The target was a phage tail assembly protein from Anaerovibrio slackiae.

Target sequence: MPEAVNGADEKANCVVIHLEKPLANGIDTLTLDFDRVNGYTLTLIEKAARKEDRELLTPALSNIYHAMVAAKAAGMHYDAILKLSGKDFTAVCLKVQHFLLG

Starting nanobody, numbered sequentially along its chain: QVQLVESGGGLVQAGGSLRLSCAASGAKLSDLAMTWFRQAPGKEREFVAAVGWNEVSTTYLPSVKGRFTISRDNAKNTVYLQMSSLKPEDTAVYYCGGSRLFLSRREEYVDYWGQGTQVTVSS

Backbone model:
């Protein structure tokens, strides 16, 4: 990379979400790095989502699946994503859906 | 094949300190969410501490918070659990776990387990 152009390779797949209700440790933003999510990751997440609910017909459309993608992308506990407020959880899941669907 | 090997366990008096190590091979530690669990005799394995690849995402069992610190050294491909102010109830086999996906308190999301290292805290 040319030294004269800092930031020329910005991550297009990185999304920052501002939480309306901060986490218990005071963190009020989540950074979703979707470069950490590829086809391998998504197939593993499908398997994991079915462990949470074996009756899922279309895991990739479920909020369970979206929450797991978010946990992977943020480097966070899956349980921490589940403990977000309803509004924050929905916002996170919608950003994941947007990434997956384009 | 991914392998996790714990070390650093032993016998220590109450109030003392130990540092556990978990060395990874067959995968970069930076690709894993890392967790410590423990199992006392006759009890179920329980979550102790976890750290994500971003190093900001740390979580602790409430009874060890403030006494234990999880950390990682990606150059050595190793995760540590620094334990201080040890109590007899901390006596257990400590296991290192790794997940390809995310952190969780639930052991069913752990993909790779170490063999365990014994920690014994005497009064």
């Amino acid at each position: 990379m040319p030294e004269a152009v800092n930031g020329a390779d910005e991550k297009a797949n990185c999304v920052v979400i501002h939480l309306e209700k901060p986490l218990a440790n005071g963190i009020d933003t989540l950074t979703l790095d979707f470069d950490r999510v590829n086809g391998y990751t998504l197939t593993l997440i499908e398997k994991a989502a079915r462990k949470e609910d074996r009756e899922l017909l279309t895991p990739a459309l479920s909020n369970i699946y979206h929450a797991m993608v978010a946990a992977k992308a943020a480097g966070m506990h899956y349980d921490a994503i589940l403990k977000l407020s309803g509004k924050d959880f929905t916002a996170v899941c919608l950003k994941v859906q947007h990434f997956l669907l384009g | 094949q991914v392998q996790l090997v714990e070390s650093g366990g032993g016998l220590v008096q109450a109030g003392g300190s130990l540092r556990l190590s978990c060395a990874a091979s067959g995968a970069k530690l930076s690709d894993l969410a890392m967790t410590w669990f423990r199992q006392a005799p006759g009890k179920e394995r329980e979550f102790v501490a976890a750290v994500g690849w971003n190093e900001v995402s740390t979580t602790y069992l409430p009874s060890v918070k403030g006494r234990f610190t999880i950390s990682r050294d990606n150059a050595k491909n190793t995760v540590y659990l620094q334990m201080s102010s040890l109590k007899p109830e901390d006596t257990a086999v400590y296991y290192c776990g790794g997940s390809r996906l995310f952190l969780s308190r639930r052991e069913e999301y752990v993909d790779y387990w170490g063999q365990g290292t014994q920690v014994t805290v005497s009064s």

All structures and changes in binding described here were predicted by computation, and none was measured.

## Variant 1: S57Y and Y109D

Together, S57Y in CDR2 and Y109D in CDR3 were predicted to strengthen binding. The binder's Ser57 had touched target Met76 and hydrogen-bonded to the Gly75 backbone. The larger Tyr57 reached a hydrophobic patch of target Leu23, Ile27, Ala74 and Met76, and bonded to the Thr29 backbone. Binder Asp109 gave up the tyrosine's contacts with target Ala48, Met68 and Glu52. The new packing may have outweighed that loss, although neither mutation was tested alone. The pair became the running best.

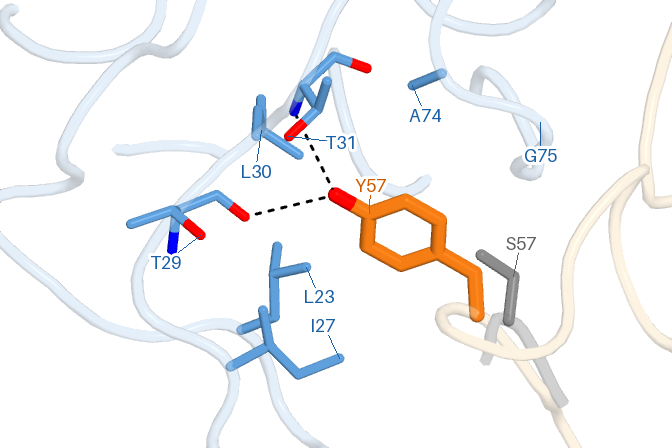
S57Y, with the old side chain in gray, the new one in orange, and target residues including Leu23, Ile27, Thr29 and Ala74 in blue. Throughout, dashed lines are the polar contacts of just the one model drawn; the description keeps to bonds found in a majority of the models.

## Variant 2: L101Y and F102Q

Computed binding fell sharply with the CDR3 mutations L101Y and F102Q, and both were discarded. The binder's Leu101 had rested on target Leu44 and Ile45, and its Phe102 on Met68, Ala71 and Tyr78. The variant could not be placed reliably on the target. Added bulk at 101, polarity at 102, or both may have disrupted this hydrophobic contact.

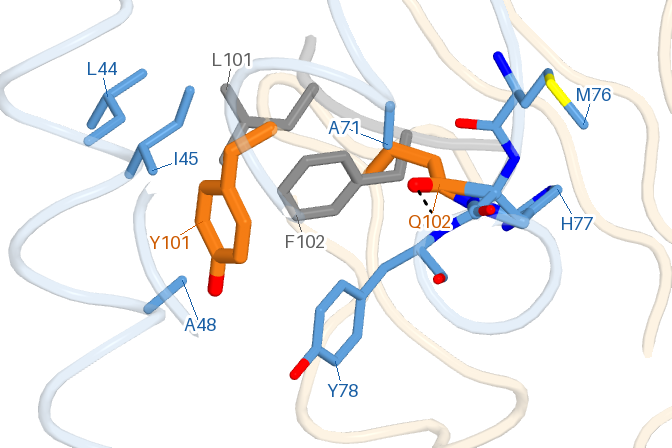
L101Y and F102Q near target Leu44, Ile45, Ala71 and Tyr78.

## Variant 3: W53L

W53L, in CDR2, was expected to reduce affinity greatly. The binder's Trp53 had spread across target Asp33, Arg36 and Ala73 through Gly75, and hydrogen-bonded to the Lys72 backbone. Leucine offers neither that broad face nor a side-chain hydrogen-bond donor, which may explain why no dependable binding arrangement emerged. Tryptophan stayed.

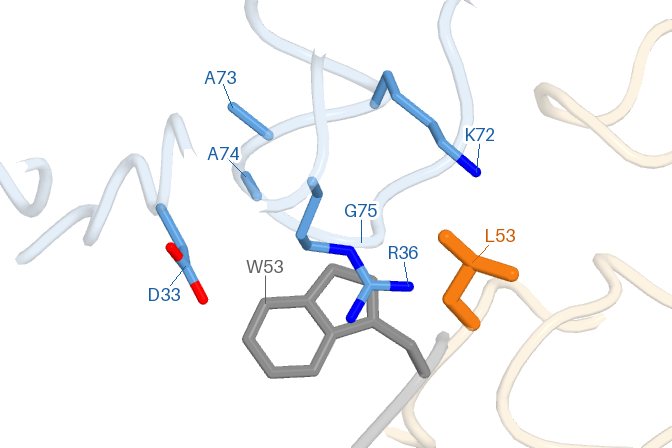
W53L beside target Asp33, Arg36 and Lys72 through Gly75.

## Variant 4: L103I

The CDR3 mutation L103I was predicted to strengthen binding and joined the running best. Binder Leu103 had lain against target Met76, with a backbone hydrogen bond to His77, whereas Ile103 packed against both residues. Binder Asn54 also regained a bond to the target's Ala74 backbone that variant 1 had lost. Branching closer to the backbone perhaps suited this target loop better.

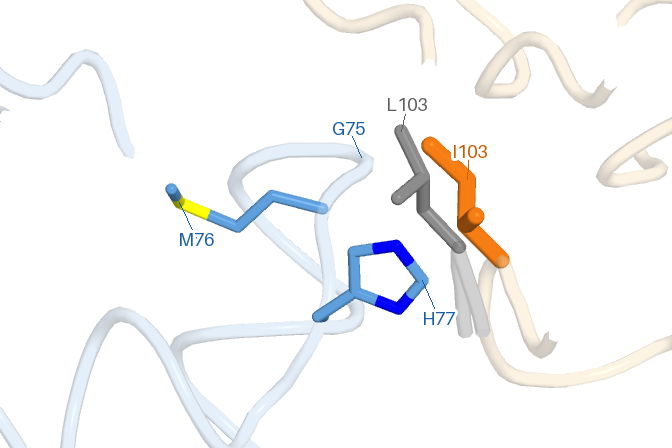
L103I next to target Gly75, Met76 and His77.

## Variant 5: L101V

With L101V, computed binding went down, so leucine was kept. Binder Val101 still touched target Leu44 and Ile45, but the shorter side chain probably filled the space less well. A few contacts formed elsewhere, while binder Arg100 left target Leu44, and both the Asn54 bond and binder Asp31's salt bridge to target Arg36 disappeared.

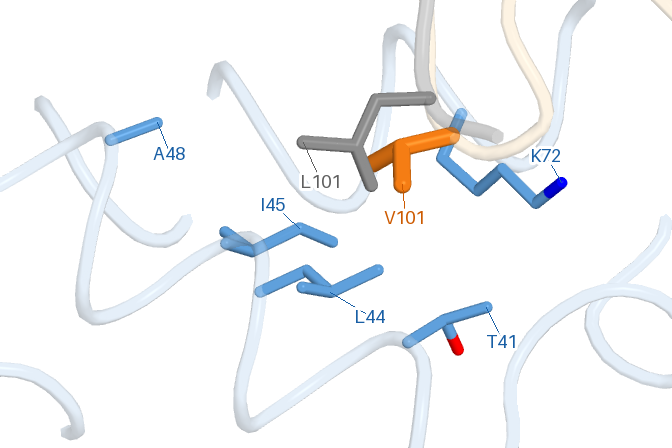
L101V with target Thr41, Leu44, Ile45 and Ala48.

## Variant 6: L101F

L101F was expected to hurt binding badly and was rejected. Where leucine had nestled against target Leu44 and Ile45, phenylalanine yielded no trustworthy model of the complex. Taken with the valine result, this suggested that the helical surface needed a particular size and shape as well as hydrophobicity.

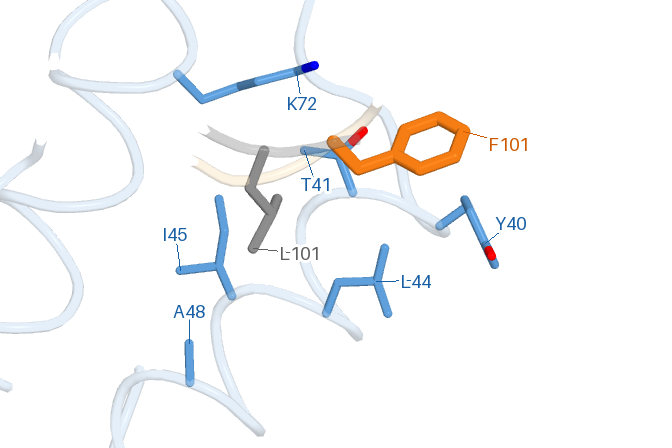
L101F among target Tyr40, Leu44, Ile45 and Ala48.

## Variant 7: N54L

N54L, in CDR2, was predicted to weaken binding and was dropped. Binder Asn54 had hydrogen-bonded to the target's Ala74 backbone, which the nonpolar Leu54 only grazed. The neighboring Trp53 also lost its Ala74 contact and its bond to the Lys72 backbone, so the cost may have spread along the binder loop.

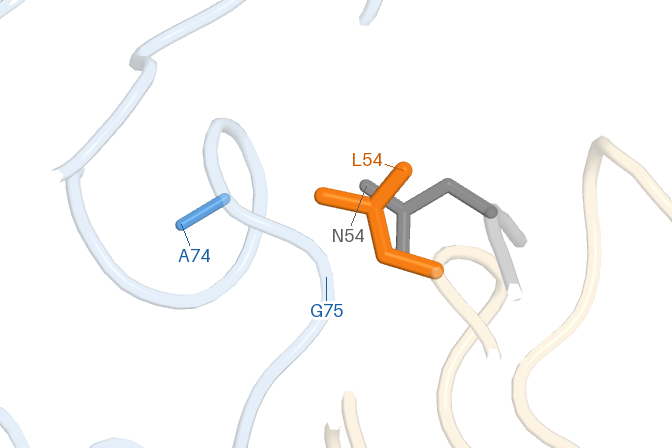
N54L beside target Ala74 and Gly75.

## Variant 8: V110I

Computed binding was essentially unchanged by V110I. Neither valine nor isoleucine at this CDR3 position made lasting contact with the target, so the extra carbon presumably had nothing to engage. The running best kept valine.

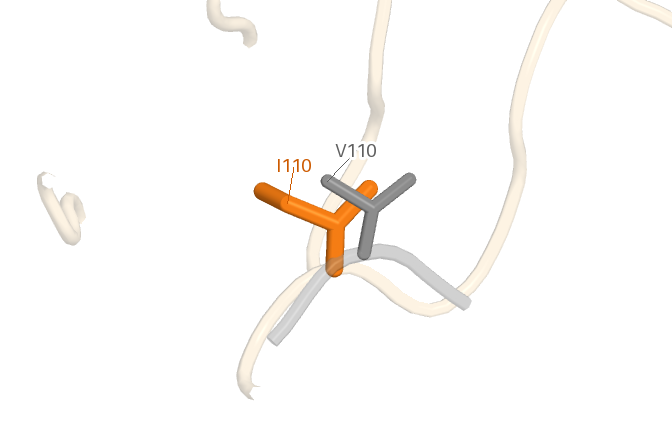
V110I, with no target residue close enough to be drawn.

## Variant 9: W53Q and V56Y

The CDR2 pair W53Q and V56Y was expected to reduce affinity and was not retained. Binder Gln53 still touched target Arg36 and Gly75, adding a backbone bond to the latter, but covered less ground than tryptophan. Binder Tyr56 packed on target Ile27, which valine had only brushed. The binder's Ser30 and Asp31 lost their links to target Arg36, and Asn54 lost its bond. Either mutation could have contributed.

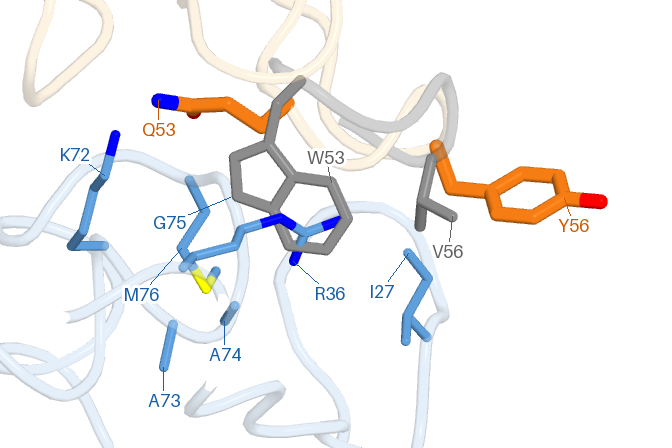
W53Q and V56Y near target Ile27, Arg36, Lys72 and Gly75.

## Variant 10: S30Q and L101F

Combining S30Q in CDR1 with L101F sent computed binding far down, and neither was kept. The binder's Ser30 had bonded through its backbone to target Arg36, and Leu101 had covered Leu44 and Ile45, but the variant's position on the target was too uncertain to assign new contacts. L101F had behaved this way alone, so the effect of S30Q remained unknown.

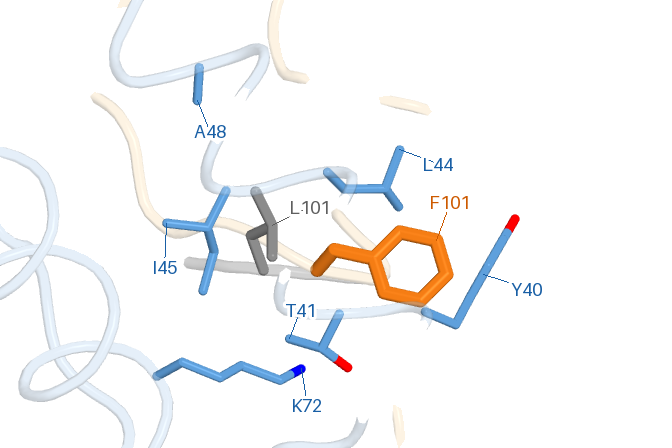
L101F with target Tyr40, Thr41, Leu44 and Ile45.

## Variant 11: G52P and T59V

G52P and T59V, both in CDR2, were predicted to leave binding about the same. Binder Pro52 packed on target Gly75, which glycine had scarcely reached, while Trp53 lost contact with target Ala74, possibly an even trade. Binder position 59 had no stable partner before or after. The running best stood.

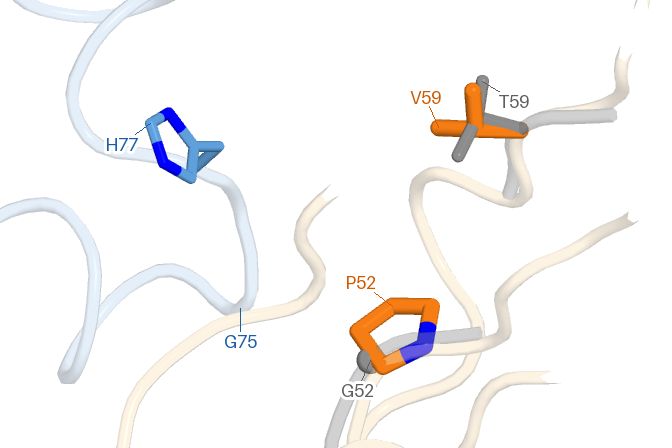
G52P and T59V near target Gly75 and His77.

## Variant 12: S99L

No real change in affinity was expected from S99L, and it was not adopted. Although it adjoined the contacting stretch of CDR3, this position did not consistently touch the target as serine or as leucine.

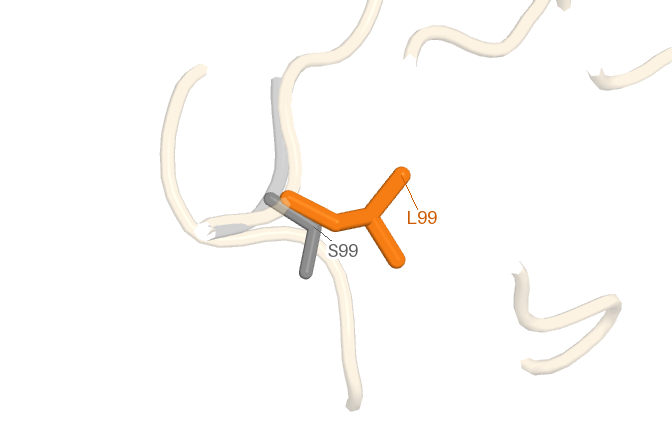
S99L, with no target residue near enough to show.

## Variant 13: R106W

R106W, in CDR3, was predicted to weaken binding, so arginine remained. Binder Arg106 had only marginal contact with target Glu52, and tryptophan found no steady partner. The binder's Asp31 salt bridge and Asn54 hydrogen bond also vanished. Removing a positive charge near the glutamate may have mattered, since electrostatic attraction does not require tight contact.

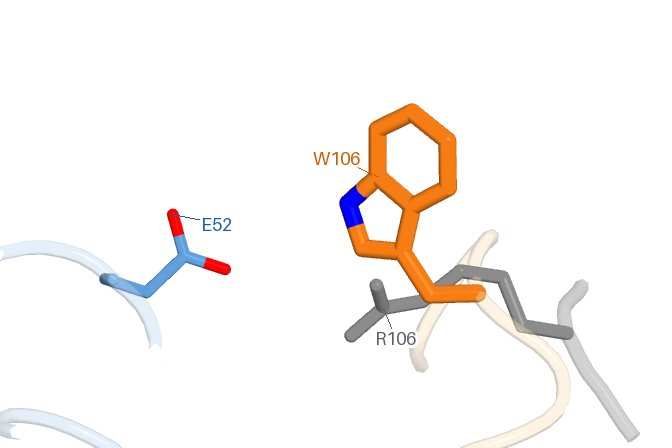
R106W and target Glu52.

## Variant 14: Y57S and R100W

Computed binding went down when Y57S was paired with R100W in CDR3, and both were set aside. Binder Ser57 kept target Met76 but lost tyrosine's contact with Ala74. Binder Trp100 preserved arginine's packing on target Leu44 and its backbone bond to Lys72, and added Tyr40. Losing Tyr57 may have outweighed that addition, though tryptophan itself could have fitted poorly.

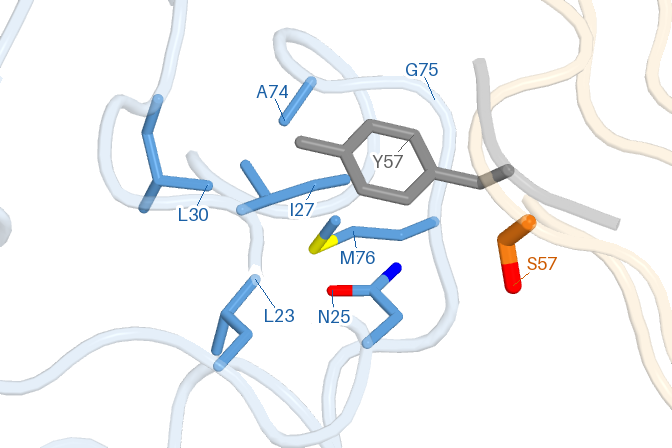
Y57S near target Leu23, Ile27, Ala74 and Met76.

## Variant 15: R100F and R105L

The CDR3 mutations R100F and R105L were together expected to enhance affinity, and both entered the running best. Binder Phe100 kept the contacts with target Leu44 and Lys72 and added Tyr40, a natural partner for an aromatic ring. Binder Leu105 packed on target His77, where arginine had held no steady contact. The added nonpolar packing plausibly offset the loss of the Asp31 salt bridge and Asn54 bond, but neither mutation could be credited separately.

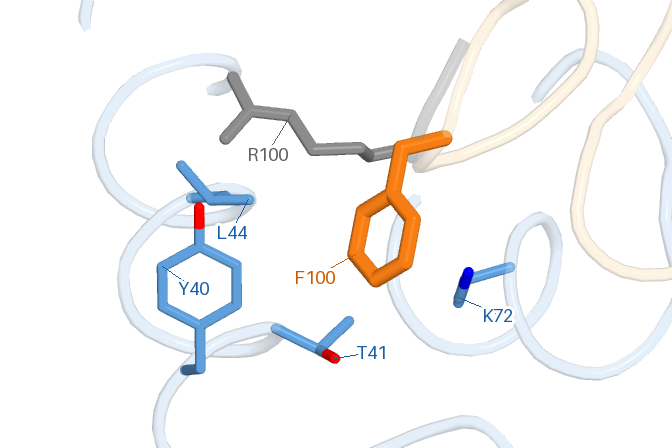
R100F beside target Tyr40, Leu44 and Lys72.

## Variant 16: V56Y

On its own, V56Y was predicted to weaken binding and was rejected. Binder Val56 had skimmed target Asn25 and Ile27, whereas tyrosine packed on Ile27 and hydrogen-bonded to the Thr29 backbone. These apparent gains did not explain the outcome.

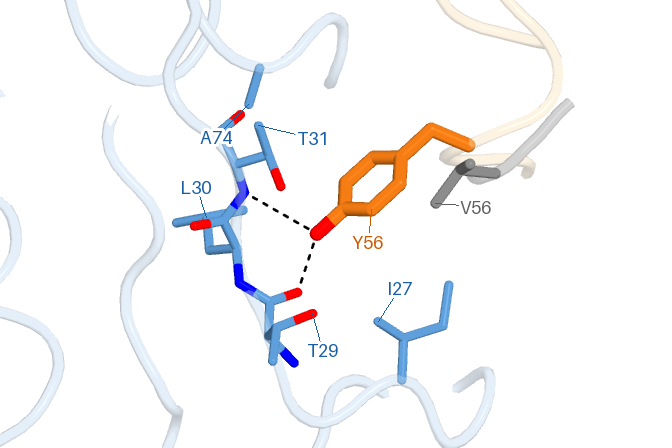
V56Y near target Ile27, Thr29 and Ala74.

## The resulting design

Variant 15 was the overall best, carrying S57Y, R100F, L103I, R105L and Y109D. It was predicted to bind far more strongly than the starting nanobody, with moderate confidence in the modelled interface.

Final sequence: QVQLVESGGGLVQAGGSLRLSCAASGAKLSDLAMTWFRQAPGKEREFVAAVGWNEVYTTYLPSVKGRFTISRDNAKNTVYLQMSSLKPEDTAVYYCGGSFLFISLREEDVDYWGQGTQVTVSS

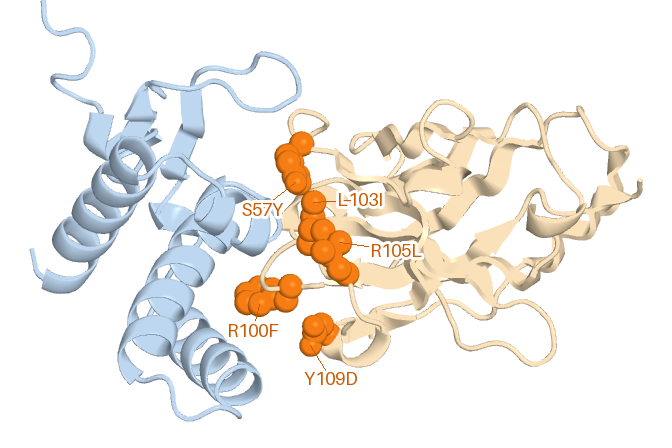
The whole final complex, with the target in pale blue, the binder in pale orange and side chains that differ from the start as orange spheres.

The predictions favored a hydrophobic CDR3 stretch fitted to the target's helices and adjoining loop. Binder Leu101 suited target Leu44 and Ile45, while Phe102, never changed alone, covered Met68, Ala71, Lys72 and Tyr78. Isoleucine was preferred to leucine at 103, against target Met76 and His77. Phe100 on target Tyr40 and Leu44 and Leu105 on His77 were favored as a pair.

In CDR2, the predictions favored the broad, hydrogen-bonding Trp53 over target Arg36, Lys72 and Gly75 and, less certainly, Tyr57 against Met76. At the polar edge, binder Arg106 formed a salt bridge with target Glu52 and Asp109 with Lys51, although each also lay near a like charge.

Enlarging binder residues 99 and 110, which lacked target contacts, brought no predicted gain. The changes to avoid, by these predictions, were a smaller or aromatic side chain at 101, leucine at 53 or 54, tyrosine at 56, and tryptophan in place of the positive charge at 106.